A phenylalanine on a helix of the target, a DUF2513 domain-containing protein, lay at the heart of the binding site, with other hydrophobic residues and several charged side chains around it. The starting design, a 93-residue minibinder, met this surface with helices 1 and 3. All structures and binding effects here are predictions and may be mistaken.

Target sequence: MIQSIPKDFRLSPSKEKAVMEYLNEGINSAREISEKLIEHHGADNKRFLTGKADVYIHVCFFLDSLVDLGVAKFMTGDSDDRIYKFK

Starting binder: SQEEIEEEAQSIVRQGFGLMRKFDEVIAEGKNALEKFLPLRKELEKLMRRLKKAKKLSSSAVVQFAERKAQLFQDASNDELVDAKQAEEEARQ

Co-folded model of the target and the binder:
């Protein structure tokens, strides 16, 4: 089995819930979800110098964990964004 | 064996998270950040090569999921490389 996400890279439960709610609304971009967490859910606005939010990485690990559980699907992605969808 | 290949993939994912912590520590410290960051990135490249070999030997879900996580490590390292360059420059000033 794949190792669980270490504590240092895990979203808080309230942010995990928000991510699932955005997926349910049809917001499938991990990058867009991360911006919404910053704007509406108190996620830290710390960013890499590339402009990508630090929380984006945590969102991607959580979304991948949903894929590992079989409740979401990874649709496509590159170094800039990753697209997921609820099954 | 399949079990050995899946254990290798899980080990690679664990080591990848370890490298991500080290990336963060190096950048936070600042001094000689790029010099310290580059060897860690080479370790990540070794992990990616090991995973590529495992992928050639197995199509199991465990190996496929490991590859997606490893791609996240690689993408994160690219963003962190830019930060490491900046951290070293700021420490020099």
């Amino acid at each position: 089995m794949i190792q669980s996400i270490p504590k240092d890279f895990r979203l808080s439960p309230s942010k995990e819930k928000a991510v699932m709610e955005y997926l349910n609304e049809g917001i499938n971009s991990a990058r867009e979800i991360s911006e919404k967490l910053i704007e509406h859910h108190g996620a830290d606005n710390k960013r890499f110098l590339t402009g990508k939010a630090d929380v984006y990485i945590h969102v991607c690990f959580f979304l991948d964990s949903l894929v590992d559980l079989g409740v979401a699907k990874f649709m496509t992605g590159d170094s800039d964004d990753r697209i997921y969808k609820f099954k | 064996s399949q079990e050995e290949i899946e254990e290798e993939a899980q080990s690679i994912v664990r080591q990848g998270f370890g490298l991500m912590r080290k990336f963060d520590e190096v950048i936070a410290e600042g001094k000689n950040a790029l010099e310290k960051f580059l060897p860690l990135r080479k370790e990540l490249e070794k992990l990616m090569r090991r995973l590529k070999k495992a992928k050639k030997l197995s199509s199991s879900a465990v190996v496929q999921f490991a590859e997606r996580k490893a791609q996240l490590f690689q993408d994160a390292s690219n963003d962190e490389l830019v930060d490491a360059k900046q951290a070293e420059e700021e420490a020099r000033q």

## Variant 1: R21M+D83V

R21M+D83V scored far below the starting design. On binder helix 1, Arg21 had formed a salt bridge with target Asp8 and rested against Phe9. On helix 3, Asp83 had touched target Phe48 and Leu49 and hydrogen-bonded to the Leu49 backbone. Neither replacement can make those polar bonds, a plausible cost, though the variant could not be placed reliably on the target.

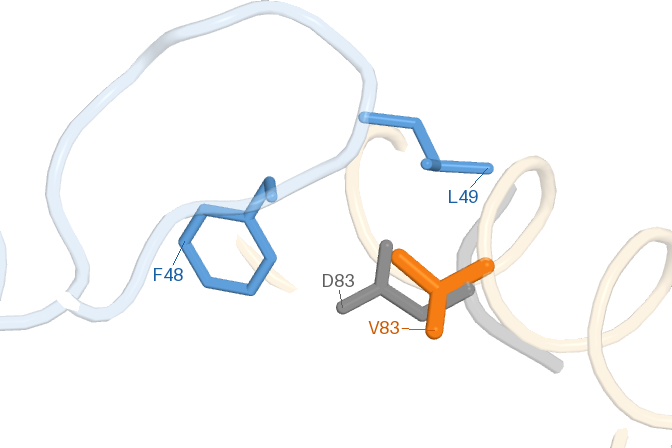
D83V beside target Phe48 and Leu49, with the old side chain gray, the new one orange and target residues blue. These views use one predicted model apiece and draw its polar contacts as dashes; the description keeps to bonds found in a majority of the models.

## Variant 2: L72Y

L72Y was predicted to impair binding severely relative to the start. Binder Leu72, on helix 3, had nestled against target Cys60 and Phe61. No dependable complex emerged with tyrosine, whose larger ring and polar hydroxyl probably suited this hydrophobic patch poorly.

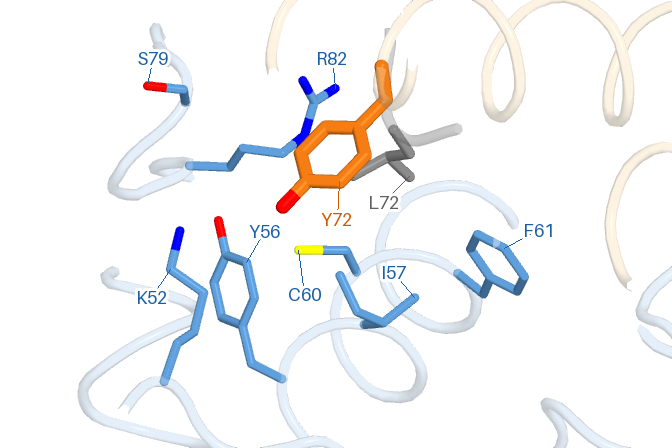
L72Y among target residues including Ile57, Cys60 and Phe61.

## Variant 3: Q10W+Q86M

Q10W+Q86M ranked far lower than the start. Binder Gln10, on helix 1, had hydrogen-bonded to the backbone of target Met1, while Gln86 on helix 3 had leaned on target Leu49. Losing the hydrogen bond may have mattered, but the new binding geometry was too uncertain to tell.

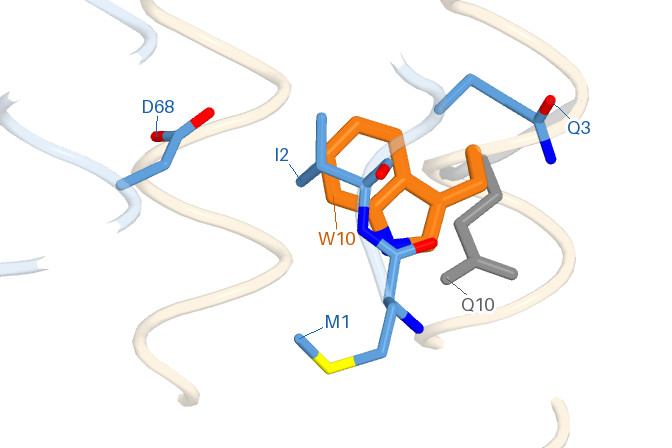
Q10W overlaid on the earlier pose, near target Met1, Ile2, Gln3 and Asp68.

## Variant 4: A66L

A66L heavily underperformed the start in silico. Binder Ala66, on helix 3, had made no consistent contact with the target, and the variant had no trustworthy pose. The contacts did not explain the result, though leucine may have lacked room.

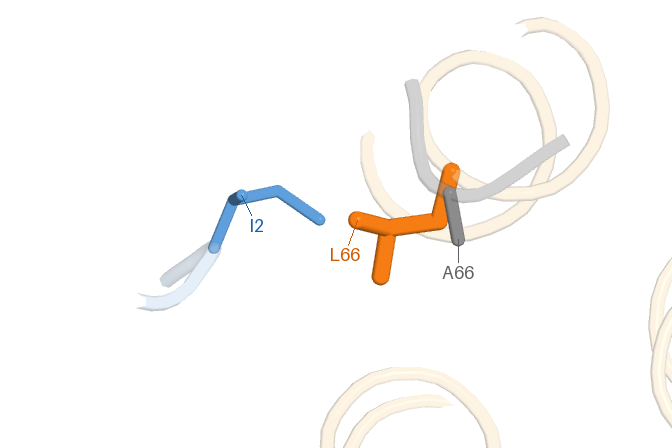
A66L overlaid on the earlier pose, near target Ile2.

## Variant 5: E80T+D83T

With E80T+D83T, the design scored far below the start. Both original helix 3 residues had touched target Phe48, and binder Asp83 had also bonded to the target's Leu49 backbone. Branched threonines may have fitted this loop or the binder's helix less well, but no reliable complex was available to check.

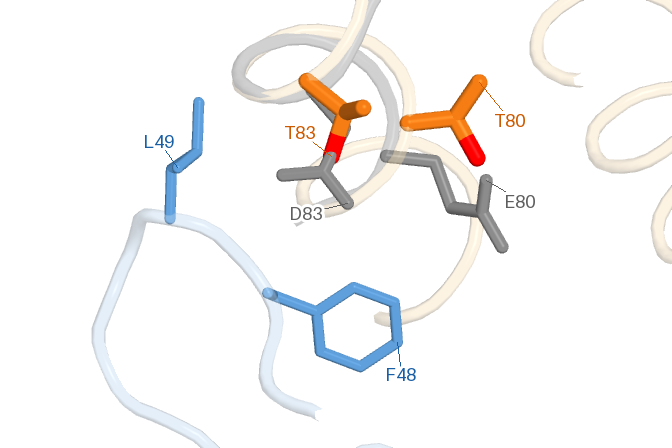
E80T+D83T overlaid on the earlier pose, beside target Phe48 and Leu49.

## Variant 6: R21K+L72F

R21K+L72F ranked much lower than the start. The binder adopted a different pose, in which Lys21 met target Phe48 and Asp54 instead of Asp8 and Phe9. Binder Phe72 still touched target Cys60 and Phe61 and added Ile57 and Arg82. Conserving charge and hydrophobic character was not enough to preserve the arrangement.

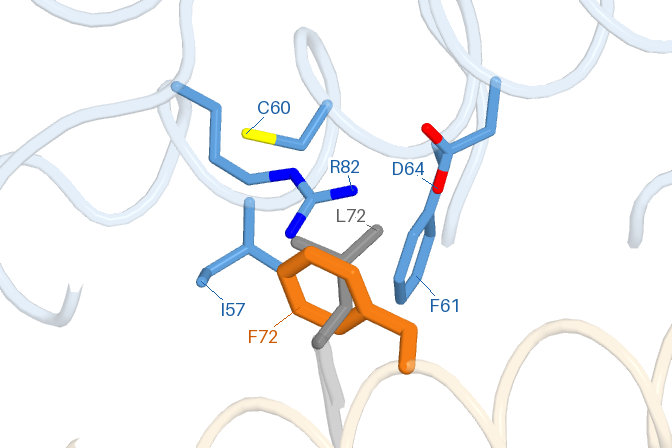
L72F with target Ile57, Cys60, Phe61, Asp64 and Arg82.

## Variant 7: V62M+F73R

V62M+F73R was predicted to impair binding greatly compared with the start. On binder helix 3, Val62 had only grazed target Ile2, whereas Phe73 had lain against target Phe61. The variant's placement was unresolved. Exchanging an aromatic partner of Phe61 for a charge was a likely cause, although the mutations were not separated.

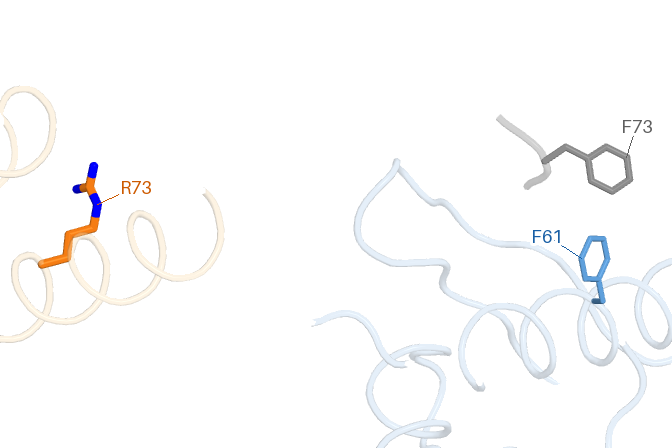
F73R overlaid on the earlier pose, beside target Phe61.

## Variant 8: Q10K+D79H

Q10K+D79H scored far below the start. Binder Asp79, on helix 3, had touched target Phe48, hydrogen-bonded to Thr50 and formed a salt bridge with Lys52. Histidine lacks the negative charge for that bridge, and binder Lys10 may have disturbed the bond to target Met1. Without a credible pose, both explanations remained inferences.

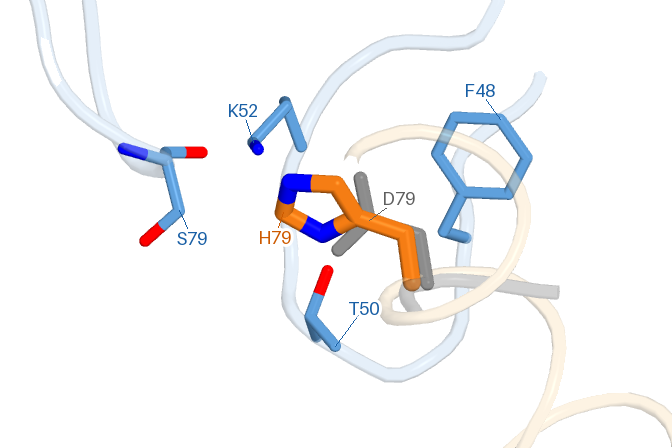
D79H overlaid on the earlier pose, with target Phe48, Thr50, Lys52 and Ser79.

## Variant 9: R14H+D83V

In silico, R14H+D83V underperformed the start by a wide margin. On binder helix 1, His14 lost the arginine's contact with target Gln3. Binder Val83 stayed against target Phe48 and Leu49 but gave up the backbone hydrogen bond, and the bond from binder Asp79 to target Thr50 also disappeared. This suggested that the loop needed polar partners as well as packing.

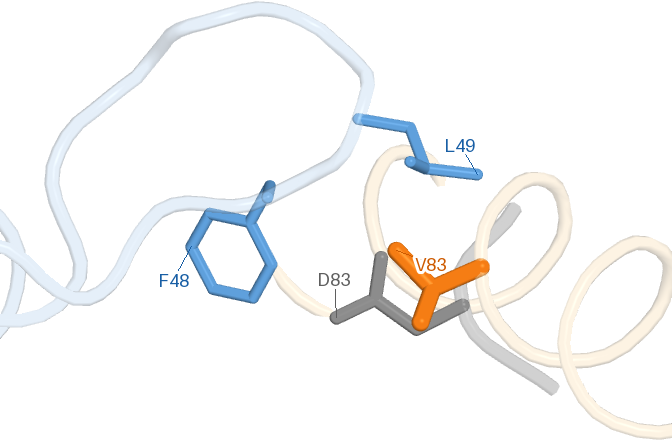
D83V next to target Phe48 and Leu49.

## Variant 10: F65R+Q86S

F65R+Q86S was predicted to improve binding over the start and became the best design so far. Binder Phe65, on helix 3, had touched target Ile2, Val67 and the acidic Asp68. Arginine formed a salt bridge with Asp68, plausibly a better match for that charge. Binder Ser86 only brushed target Leu49, and binder Arg68 gained a backbone-mediated hydrogen bond with target Arg82. Either mutation could have contributed.

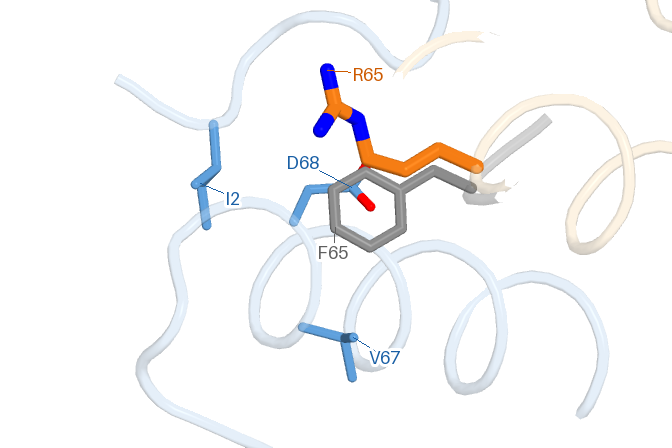
F65R with target Ile2, Val67 and Asp68.

## Variant 11: R65S+E80W

R65S+E80W ranked higher than variant 10, and both mutations were carried forward. Binder Ser65 replaced the salt bridge to target Asp68 with a hydrogen bond, suggesting that a neutral polar partner could serve. Binder Trp80 reached target Ile57 as well as Phe48, and helix 1 gained packing against target Met1, Gln3 and Phe61. Neither mutation could be credited alone.

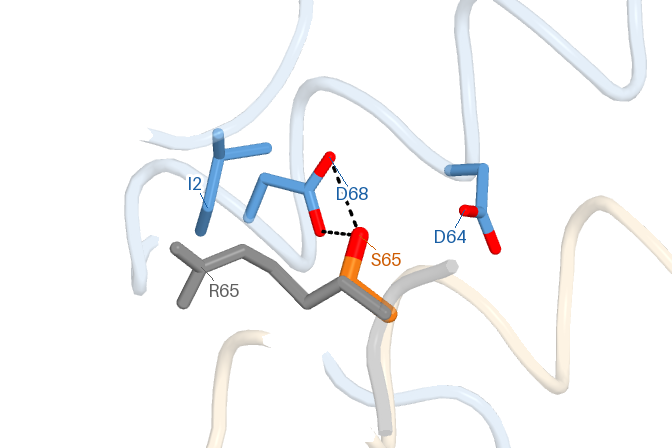
R65S with target Ile2, Asp64 and Asp68.

## Variant 12: R14H

R14H scored about level with variant 11, which remained the best design so far. Binder His14 hydrogen-bonded to target Gln3, while binder Val13 lost contact with that residue. This tolerance pointed toward D83V as the main liability in variant 9, although the backgrounds differed.

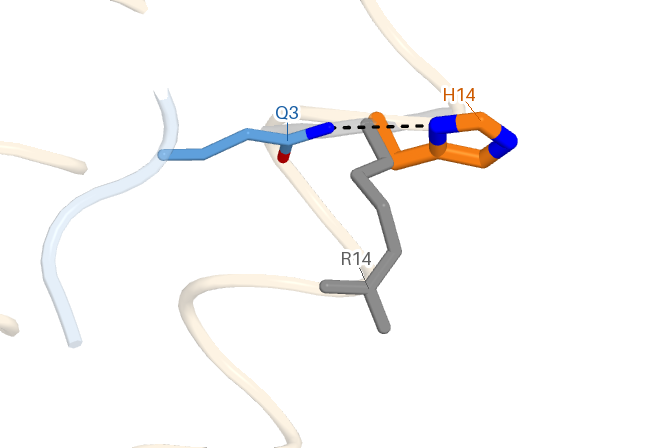
R14H beside target Gln3.

## Variant 13: R14M+Q71M

R14M+Q71M left predicted binding essentially unchanged from variant 11 and was not kept. Binder Met14 still rested on target Gln3, and position 71 on helix 3 remained at the fringe of target Arg82. Packing elsewhere was gained at target Ile2 and Ile5 and lost at Met1, with no evident net benefit.

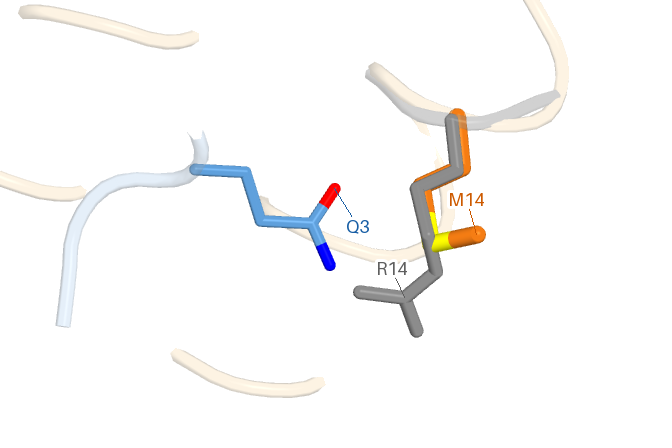
R14M beside target Gln3.

## Variant 14: W80G

W80G outperformed variant 11 in silico and became the best design so far. Glycine surrendered the contact with target Ile57 and scarcely reached Phe48. Elsewhere, binder Phe17 and Lys69 gained contact with target Ile5, and binder Val62 with target Ile2, while some packing at target Met1 and Gln3 was lost. Removing bulk may have let the binder settle differently, but similar gains had not lifted variant 13, so the contacts did not fully explain the result.

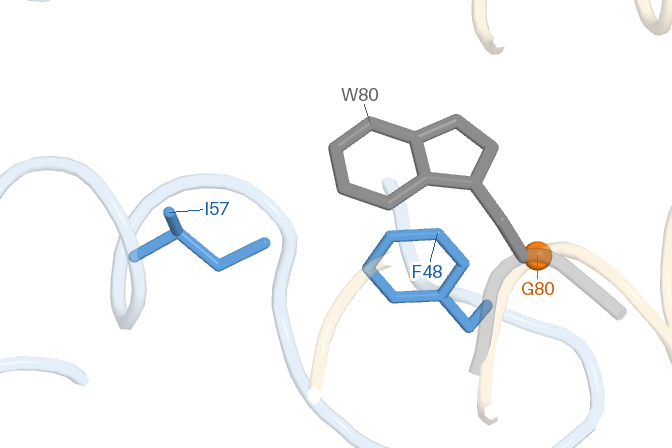
W80G with target Phe48 and Ile57.

## Variant 15: D75E+V82M

D75E+V82M ranked alongside variant 14 and was set aside. On binder helix 3, Glu75 traded contact with target Ser79 for salt bridges to Lys52 and Arg82. Binder Met82 kept target Leu49 but lost Thr50. Losses elsewhere, including the bond between binder Arg68 and target Arg82, may have offset the new bridges.

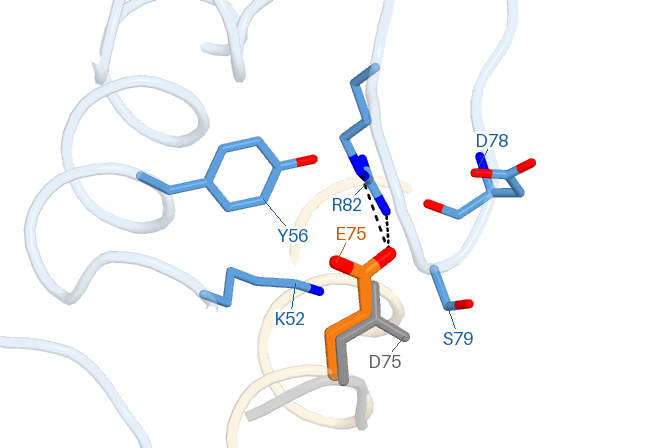
D75E among target residues including Lys52, Ser79 and Arg82.

## Variant 16: F17I+D75E

F17I+D75E scored far below variant 14. Binder Phe17, on helix 1, had spanned target Ile5, Pro6, Phe9 and Phe61, whereas isoleucine reached only Pro6 and Phe9. Binder Glu75 paired with target Lys52, but binder Lys69 lost its bridge to target Asp64. Since D75E had been tolerated in variant 15, the missing aromatic ring was the likelier cause.

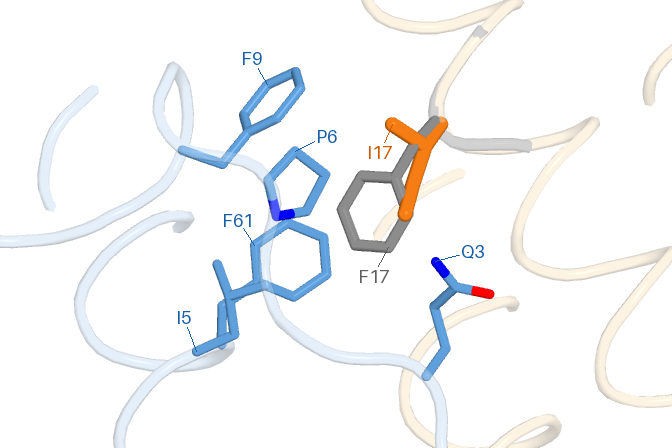
F17I with target Gln3, Ile5, Pro6, Phe9 and Phe61.

## Variant 17: R21W+L72F

R21W+L72F was predicted to impair binding relative to variant 14 and was dropped. Binder Trp21 lay against target Pro6 and Phe9 but offered Asp8 a hydrogen bond in place of a salt bridge. Binder Phe72 added contact with target Asp64, while binder Arg68 lost its hold on target Phe74 and Arg82. Crowding at position 72 would fit variants 2 and 6 too, though the lost charge may also have counted.

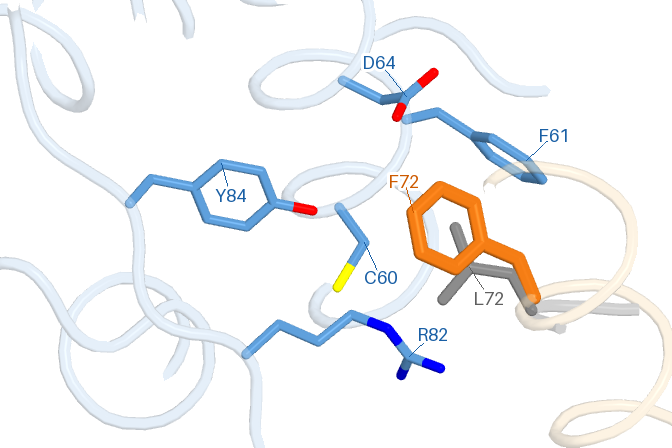
L72F with target Cys60, Phe61, Asp64, Arg82 and Tyr84.

## What the target wants

The best design overall was variant 14, which carried F65S+E80G+Q86S relative to the start and ranked far higher than it.

Final binder: SQEEIEEEAQSIVRQGFGLMRKFDEVIAEGKNALEKFLPLRKELEKLMRRLKKAKKLSSSAVVQSAERKAQLFQDASNDGLVDAKSAEEEARQ

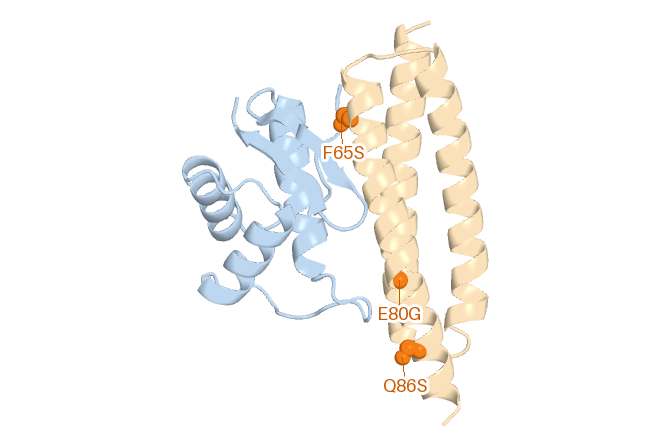
The final complex, with the target pale blue, the binder pale orange and side chains that differ from the start as orange spheres.

The predictions favored a hydrophobic cluster around target Phe61, built from binder Phe17, Met20, Leu72 and Phe73. Fit appeared to matter, with an aromatic ring preferred at position 17 and leucine at 72.

Around that cluster they favored complementary polar groups: binder Arg21 for target Asp8, binder Arg68 and Lys69 for target Asp64 and Asp68, and a polar residue at binder position 65, also facing Asp68. Along the target loop from Phe48 to Lys52, binder Asp79 and Asp83 supplied hydrogen bonds and Val82 supplied packing. Small residues sufficed at binder positions 80 and 86, and position 14 tolerated histidine or methionine in a later design.

The predictions argued against tyrosine at binder position 72 and leucine at 66. With less certainty, because the mutations came in pairs, they also argued against phenylalanine at 72, removing the rings at 17 or 73, and replacing Arg21, Asp79 or Asp83.